Residue swaps in a minibinder against an AraC-family regulator

One tryptophan stands out on the surface this binder covers: a broad, flat aromatic side chain at the end of a target strand, next to a run of valines. It belongs to a transcriptional regulator of the AraC family from Caballeronia insecticola, and the binder is a 90-residue minibinder. The structures and outcomes below are all computed predictions; nothing here has been measured in an experiment.

Target sequence: MASFTTFTQRPSINDMRLSIFALDGVFDTGLTALLDTFATANELAALQGFDAAPVEVNLVGVRRRVRTALGFSAMVEPLSAVRQPDWVVVPARHAN
Starting binder sequence: MLEKLLKNLNKYQKIIIIAIIALAALLAKFGGGHHHHHSLISKKELKKLLKKYMDEDNKDAEIYKIQIADGLPFYLVPLNPKDAKKDKKS

This is the structural model for those sequences.
């Protein structure tokens, strides 16, 4: 049986790493819009046959959990646990 | 003004910047009407938080506030590249 060996040896083509830094009280709409925007951009790039790697999006915070303005808890990576991104995006939060 | 910034970015980064601007416009429709707690953490406090977790080359990173009209704002913080694939004068 000839296993078709996957060709996985390619140069690192991750052109962009983006961290969304969510603080406690982050507005749910702002956070989810950010996530959806880049997920959609990656999907469209794949559909258009671009040969560039998708944008790597990491949801990060001070700790492993963040409480959103509407009260949801999301698991995030501590900022210290991720590789340094190319850009950080900081959404607005419900703060006093 | 934007021409200089866009000239230094590859086409993928240009598309991402355009997506970020479109996001800011979208947030103007949803955030501005509600108007409560447009609070971004202060730039000084954000710099302190980022300095704890970023390398020394990024302690002076520029923090851009992105907001269209009175919509929901966010910060964009480009960082200095650590990878060789970023072409900088050094």
């Amino acid at each position: 049986m000839a296993s078709f060996t996957t060709f996985t040896q390619r140069p690192s083509i991750n052109d962009m790493r983006l961290s969304i830094f969510a603080l406690d009280g982050v507005f749910d709409t702002g956070l989810t819009a950010l996530l959806d925007t880049f997920a959609t951009a990656n999907e469209l790039a794949a559909l258009q046959g671009f040969d560039a790697a998708p944008v790597e999006v990491n949801l990060v915070g001070v700790r492993r959990r963040v409480r959103t303005a509407l009260g949801f808890s999301a698991m995030v990576e501590p900022l210290s646990a991720v590789r340094q991104p190319d850009w950080v995006v900081v959404p607005a939060r419900h703060a006093n | 003004m934007l021409e200089k910034l866009l000239k230094n970015l590859n086409k993928y980064q240009k598309i991402i910047i355009i997506a970020i601007i479109a996001l800011a416009a979208l947030l103007a429709k949803f955030g501005g009407g509600h108007h409560h707690h447009h609070s971004l953490i202060s730039k000084k406090e954000l710099k302190k938080l980022l300095k704890k977790y970023m390398d020394e080359d990024n302690k002076d990173a520029e923090i851009y506030k992105i907001q269209i009209a009175d919509g929901l704002p966010f910060y964009l913080v480009p960082l200095n590249p650590k990878d060789a694939k970023k072409d900088k004068k050094s």

The tryptophan is the target's Trp87. In the starting model, the binder's helix 2 lays Ile16, Ile17 and Ile20 against it, and Leu76 and Pro78 reach it from strand 2. That strand also pairs, backbone to backbone, with the target's Val88 and Val90. Helix 3 covers the target's Phe21, Leu79 and Ser80. Each step below swaps several residues at once in the template, the best design so far.

Does swapping Leu49 to Phe, Val77 to Ala and Leu79 to Gln improve predicted complementarity at the interface with the target? No, binding is predicted to worsen greatly, and the template stays. Leu49, on helix 3, packs on the target's Phe21; Val77, on strand 2, pairs with and packs on Val88; Leu79, in the loop after it, packs on Gln84, Pro85, Asp86 and Val88. With the swaps, the model no longer places the binder with confidence. Polar Gln in a greasy contact may contribute, but the three swaps cannot be separated.

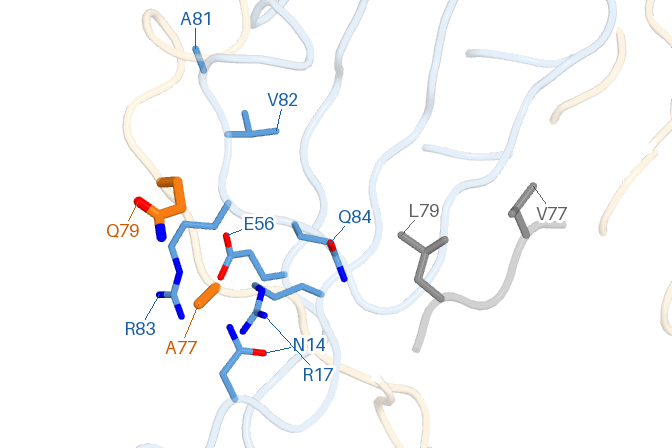
Binder swaps Leu79 to Gln and Val77 to Ala, laid onto the earlier design's pose near the target's Arg17, Val82 and Gln84 (old side chains gray, new ones orange, target residues blue). Dashes in these pictures mark polar contacts in a single prediction; the text counts only contacts that most of the models share.

Briefly: Tyr12 to His, Val77 to Thr and Lys86 to Val, and predicted binding? Impairs it, so the template stays. In its loop, Tyr12 packs on the target's Ala52 and Ala53 and its side chain hydrogen-bonds to the backbone of Ala53; His12 moves that bond to Asp51. Thr77 keeps the strand pairing with Val88 but loses the packing, plausibly because Thr is more polar than Val. Residue 86 has no lasting contact either way.

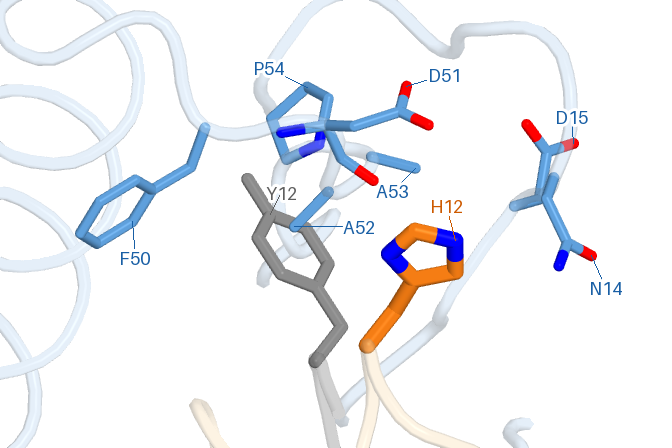
Binder swap Tyr12 to His beside the target's Asp51, Ala52 and Ala53.

Categorise Ser39 to Glu, Tyr53 to Phe and Leu76 to Ile: affinity-enhancing, affinity-reducing, or affinity-neutral. Predicted affinity-enhancing, and all three swaps join the template. In the loop before helix 3, residue 39 keeps its backbone bond with the target's Arg93, and Glu adds a salt bridge to it, as opposite charges would allow. On helix 3, Phe53 still packs on Leu79 but trades Ser80 for Gln84 and Pro85. Ile76 stays on Trp87. The gain belongs to the group.

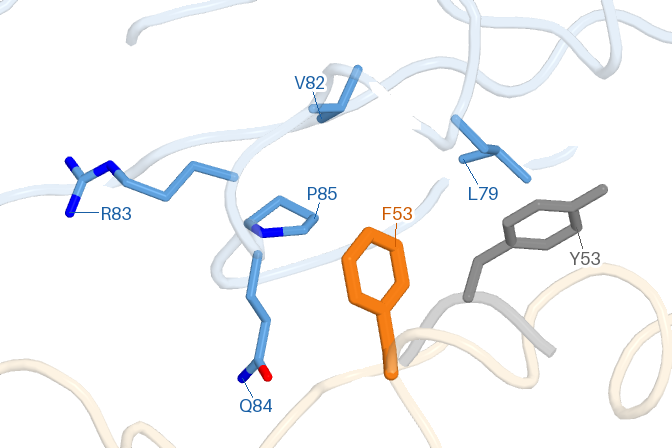
Binder swap Tyr53 to Phe, with the old binder laid onto the new pose, near the target's Leu79, Gln84 and Pro85.

Which direction does the predicted affinity for the target move with Phe30 to Ser, His37 to Gln, Glu39 to Asp and Leu49 to Ile? Nowhere; it stays about level, and the template is kept. At the end of helix 2, Ser30 nearly loses the target's Thr29. Gln37 gives up a backbone bond with Ala95, and Asp39 loses the salt bridge with Arg93, perhaps because its side chain is shorter. Ile49 still packs on Phe21. Leu5 and Leu9 gain contact with Trp87, which may offset the losses.

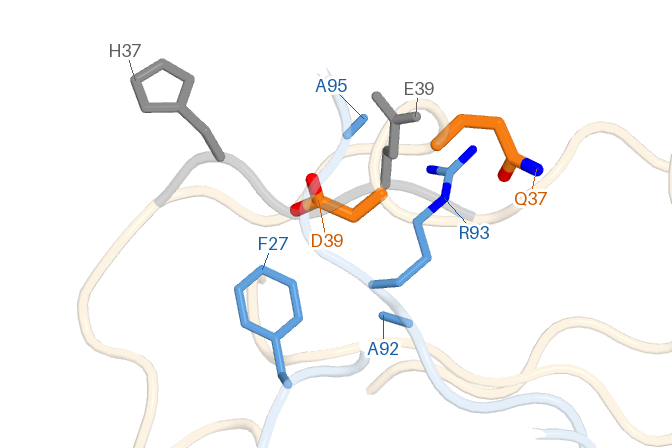
Binder swaps Glu39 to Asp and His37 to Gln near the target's Phe27, Arg93 and Ala95.

Does swapping Ile20 to Met, Phe74 to Glu and Leu79 to Tyr improve predicted complementarity? No, binding is predicted to worsen greatly, and the template stays. Ile20 packs on the target's Phe38 from helix 2, Phe74 on Val89 from strand 2, and Leu79 on Gln84 and Pro85. None of these contacts can be read with confidence afterwards. A charged Glu facing a valine is a plausible cost, though the other two swaps could share the blame.

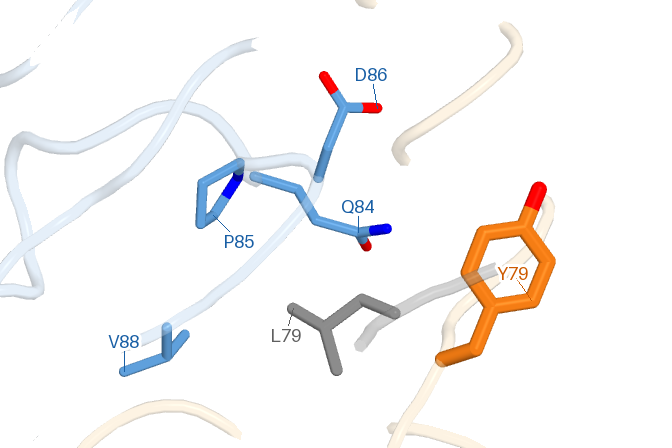
Binder swap Leu79 to Tyr, laid onto the earlier design's pose, near the target's Gln84, Pro85 and Asp86.

Briefly: Leu23 to Phe, Glu39 to Ile, Pro73 to Arg and Ile76 to Ser, and predicted binding? Impairs it severely; the template stays. Leu23 packs on the target's Ala33 and Leu34 from helix 2, Glu39 holds Arg93, Pro73 packs on Ala92 in the loop before strand 2, and Ile76 covers Trp87. The confident pose is lost. Ile39 cannot form the salt bridge, since it has no charge, but that is only one of four changes.

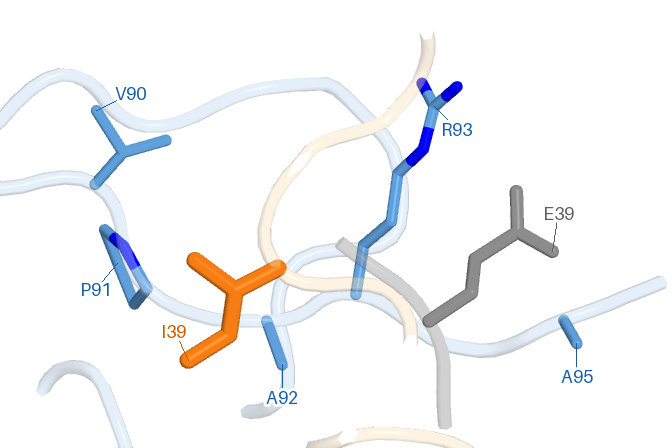
Binder swap Glu39 to Ile, laid onto the earlier design's pose, near the target's Ala92, Arg93 and Ala95.

Categorise Ile17 to Ala, Leu27 to Arg and Ile76 to Lys: affinity-enhancing, affinity-reducing, or affinity-neutral. Predicted strongly affinity-reducing, and the template stays. Ile17 and Ile76 both pack on the target's Trp87, one from helix 2 and one from strand 2, while Leu27 only grazes Thr29, Gly30 and Ala33. The new model gives no reliable placement. The likely problem is that a small side chain and a charged one replace greasy cover over the tryptophan.

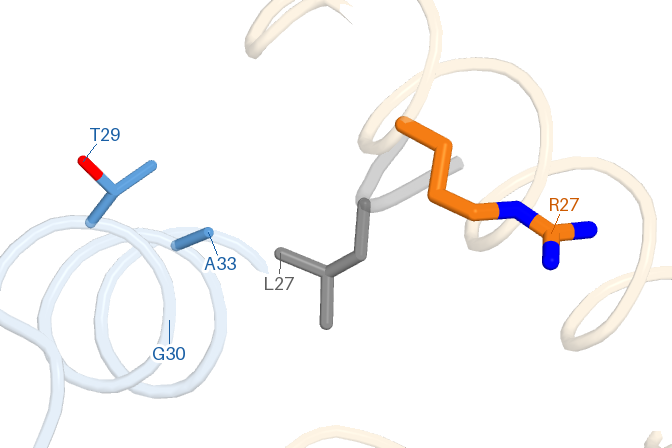
Binder swap Leu27 to Arg, laid onto the earlier design's pose, near the target's Thr29, Gly30 and Ala33.

Which direction does the predicted affinity move with Gln13 to Asp, Leu23 to Ala, Phe53 to Tyr and Ile76 to Leu? Upward, and all four swaps enter the template. Two of them restore the starting residues: Tyr53 returns to the target's Leu79 and Ser80, and Leu76 stays on Trp87. Asp13, in a loop, moves from Met16 to Trp87. Ala23 packs on Leu34 and Thr37, while nearby Leu27 now settles on Thr29, Gly30 and Ala33, perhaps because the smaller Ala leaves it room. No single swap can claim the gain.

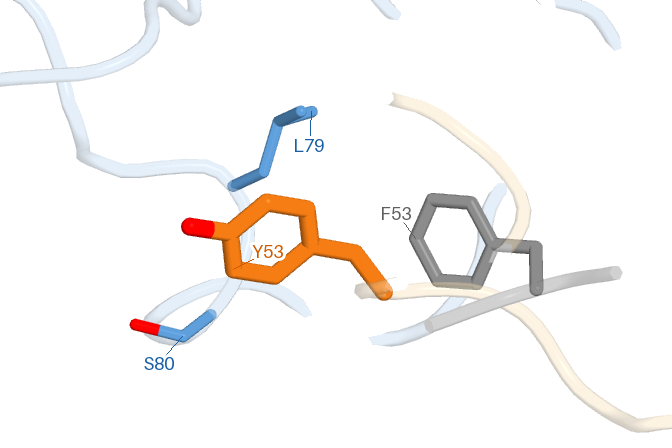
Binder swap Phe53 to Tyr, with the old binder laid onto the new pose, near the target's Leu79 and Ser80.

Does swapping Leu72 to Asn, Phe74 to Tyr and Tyr75 to Leu improve predicted complementarity? No, binding is predicted to worsen greatly, and the template stays. Leu72 packs on the target's Phe27 from the loop before strand 2; on the strand, Phe74 packs on Leu34 and Val89, and Tyr75 pairs with and packs on Val90. The pose is no longer confident. Asn72 and Tyr74 both bring polar groups to greasy contacts, a possible reason.

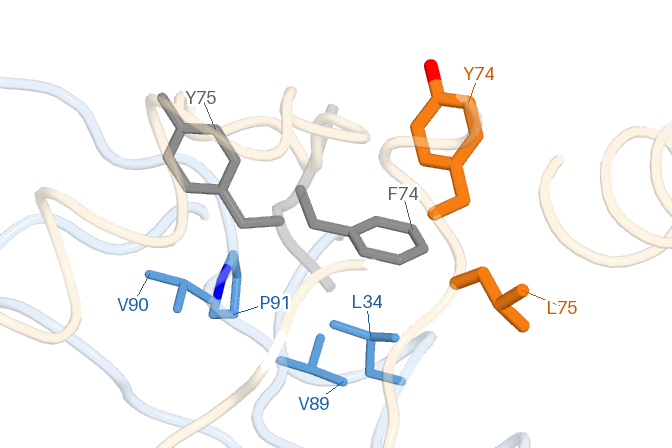
Binder swaps Phe74 to Tyr and Tyr75 to Leu, laid onto the earlier design's pose, near the target's Leu34, Val89 and Val90.

Briefly: Asp13 to Ser, Leu49 to Tyr and Tyr75 to Leu, and predicted binding? Improves it, and all three swaps join the template. On helix 3, Tyr49 keeps the target's Phe21 and adds Val62 and Leu79, probably thanks to its larger side chain. Leu75 preserves both the pairing and the packing on Val90, so this swap is not ruinous in itself, despite its part in the previous step. Ser13 barely reaches Met16 and Trp87. Credit remains shared.

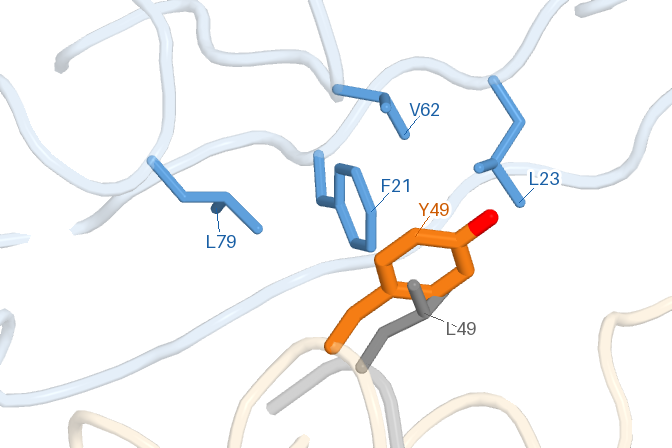
Binder swap Leu49 to Tyr near the target's Phe21, Val62 and Leu79.

Categorise Tyr12 to Lys, Ile16 to Lys, Ile20 to Tyr and Leu76 to Gln: affinity-enhancing, affinity-reducing, or affinity-neutral. Predicted strongly affinity-reducing; the template stays. Tyr12 now has no lasting target contact, but Ile16 packs on the target's Met16, Phe38, Val55 and Trp87, Ile20 on Phe38, and Leu76 on Trp87. The model loses its confident placement. Putting a charged Lys at 16, amid so many greasy neighbors, is a likely contributor.

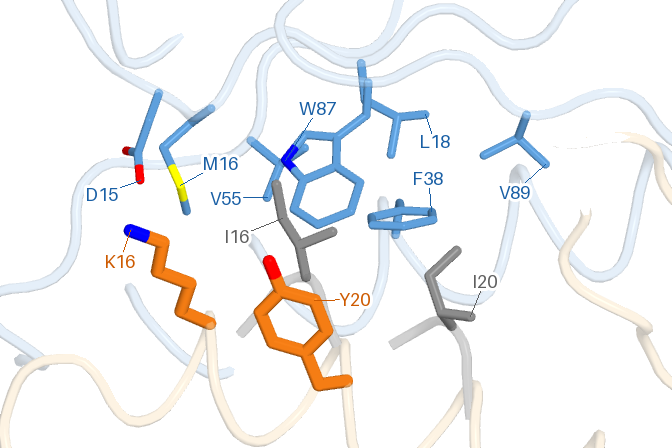
Binder swaps Ile16 to Lys and Ile20 to Tyr, laid onto the earlier design's pose, near the target's Met16, Phe38, Val55 and Trp87.

Which direction does the predicted affinity move with Tyr12 to Gln, Leu26 to Ile and Asp83 to Tyr? Nowhere; it stays about level, and the template is kept. Gln12 picks up the target's Met16, and Tyr83, in the loop near the binder's end, gains Met16 and Trp87. Ile26 on helix 2 only brushes the target, as Leu26 did. Ile15 loses Ala41. The contacts do not explain why the additions bring no gain.

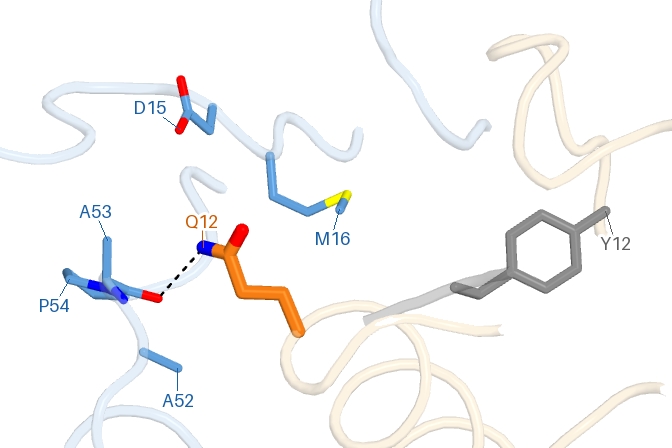
Binder swap Tyr12 to Gln, with the old binder laid onto the new pose, near the target's Met16, Ala52 and Ala53.

Does swapping Tyr12 to Gln, Pro73 to Ser and Asp83 to Tyr improve predicted complementarity? No, binding is predicted to worsen greatly, and the template stays. Gln12 and Tyr83 again gain the target's Met16, and Tyr83 also touches Asp86 and Trp87. Ser73 keeps the backbone bond with Ala92 but drops the packing on it. Because the other two swaps were neutral alongside Leu26 to Ile, suspicion falls on Pro73 to Ser, perhaps through its smaller, more polar side chain.

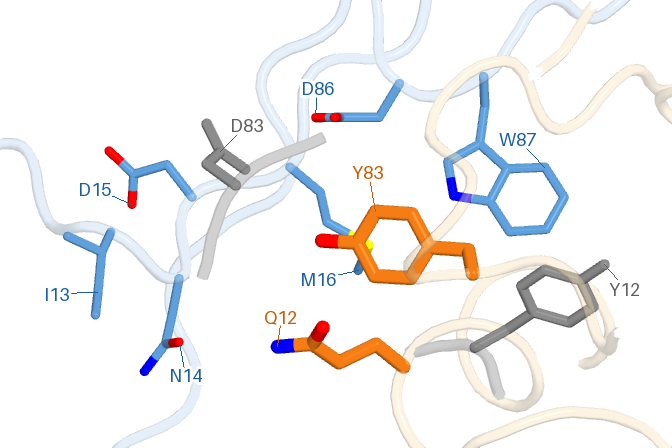
Binder swaps Tyr12 to Gln and Asp83 to Tyr near the target's Met16, Asp86 and Trp87.

Briefly: Ile17 to Glu, Glu39 to Trp and Tyr49 to Ile, and predicted binding? Impairs it severely; the template stays. The template has Ile17 on the target's Trp87, Glu39 bridged to Arg93, and Tyr49 on Phe21, Val62 and Leu79. No dependable pose remains. Trp39 lacks the charge that pairs with Arg93, a plausible part of the loss, but the other two swaps disturb contacts as well.

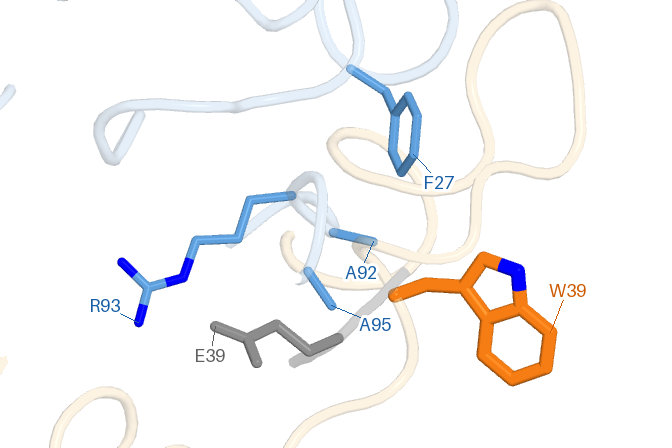
Binder swap Glu39 to Trp, laid onto the earlier design's pose, near the target's Phe27, Arg93 and Ala95.

Categorise Ala23 to Ser, Glu39 to Tyr and Tyr53 to Thr: affinity-enhancing, affinity-reducing, or affinity-neutral. Predicted strongly affinity-reducing, and the template stays. Ala23 packs on the target's Leu34 and Thr37, and Glu39 bridges to Arg93. Tyr53 packs on Gln84 and Pro85, and its side chain hydrogen-bonds to the backbone of Leu79. The placement becomes unreliable. Thr53 is much smaller than Tyr, so lost cover there is one possible cause among three.

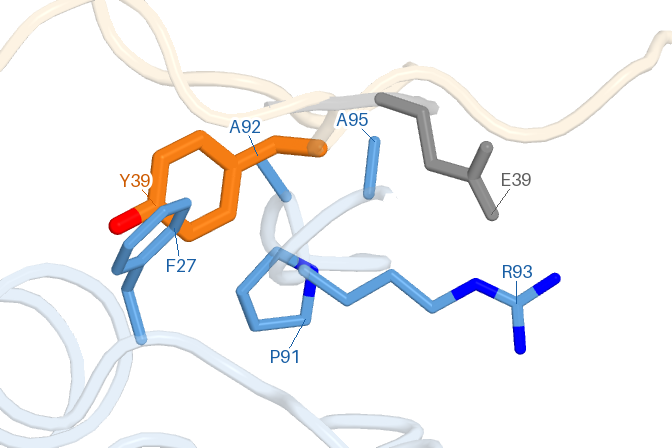
Binder swap Glu39 to Tyr, laid onto the earlier design's pose, near the target's Phe27, Arg93 and Ala95.

Which direction does the predicted affinity move with Leu26 to Val, Leu72 to Phe, Pro73 to Arg and Leu76 to Val? Sharply downward, so the template stays. Leu26 barely meets the target, but Leu72 packs on Phe27, Pro73 on Ala92 and Leu76 on Trp87. Confidence in the pose is gone. Bulky, charged Arg73 is a reasonable suspect, though Val76 also offers less cover than Leu.

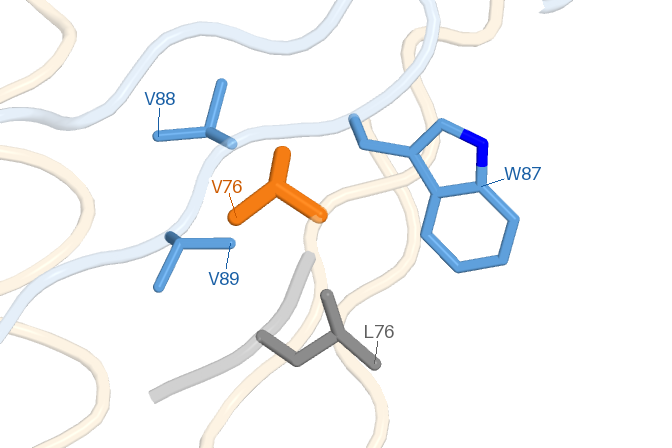
Binder swap Leu76 to Val, laid onto the earlier design's pose, near the target's Trp87, Val88 and Val89.

Does swapping Ala22 to Val, Leu50 to Met and Leu72 to Met improve predicted complementarity? No, binding is predicted to worsen greatly, and the template stays. Locally little looks wrong: Met50 still packs on the target's Val88 from helix 3, and Met72 keeps Phe27 and adds Gly30. Yet the whole pose shifts, and Ile16 loses Phe38 and Trp87. The contacts do not show which swap causes the shift.

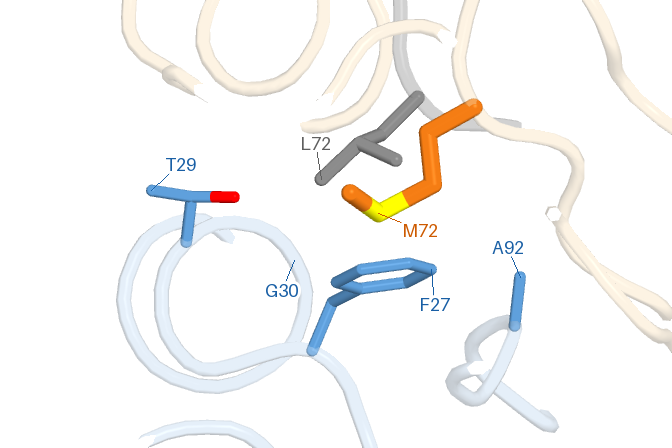
Binder swap Leu72 to Met near the target's Phe27, Thr29 and Gly30.

The best design is therefore the template formed when Ser13, Tyr49 and Leu75 came in. It differs from the start by Gln13 to Ser, Leu23 to Ala, Ser39 to Glu, Leu49 to Tyr and Tyr75 to Leu, and is predicted to bind far better.

Final binder sequence: MLEKLLKNLNKYSKIIIIAIIAAAALLAKFGGGHHHHHELISKKELKKYLKKYMDEDNKDAEIYKIQIADGLPFLLVPLNPKDAKKDKKS

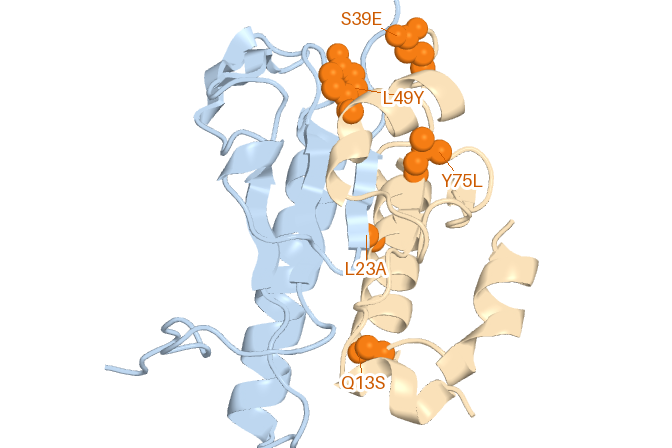
The whole final complex, with the target pale blue, the binder pale orange and the side chains that differ from the start shown as orange spheres.

What does this target want from a binder? The predictions favor greasy cover around the target's Trp87 and Phe38: Ile at 16, 17 and 20, and Leu or Ile at 76. Polar or charged swaps at 16, 17 and 76 appeared only in groups that failed badly. Along the strand, they favor Phe74 and Val77, while position 75 accepts Leu. Leu72, Pro73 and Leu79 are best left alone: every group that changed them did much worse, with the evidence clearest for Pro73.

At 39, an acidic side chain suits the target's Arg93. Glu can form the salt bridge, Asp came with no clear change, and uncharged Ile, Trp and Tyr all sat in failing groups. On helix 3, Tyr49 reaches further than Leu, and an aromatic residue at 53 serves well as either Tyr or Phe. At 23, small Ala fits the best design. Position 12 and the loop at 83 look less decisive, and extra contacts there brought no predicted gain. Since the swaps came in groups, most of these lessons are leanings rather than proofs.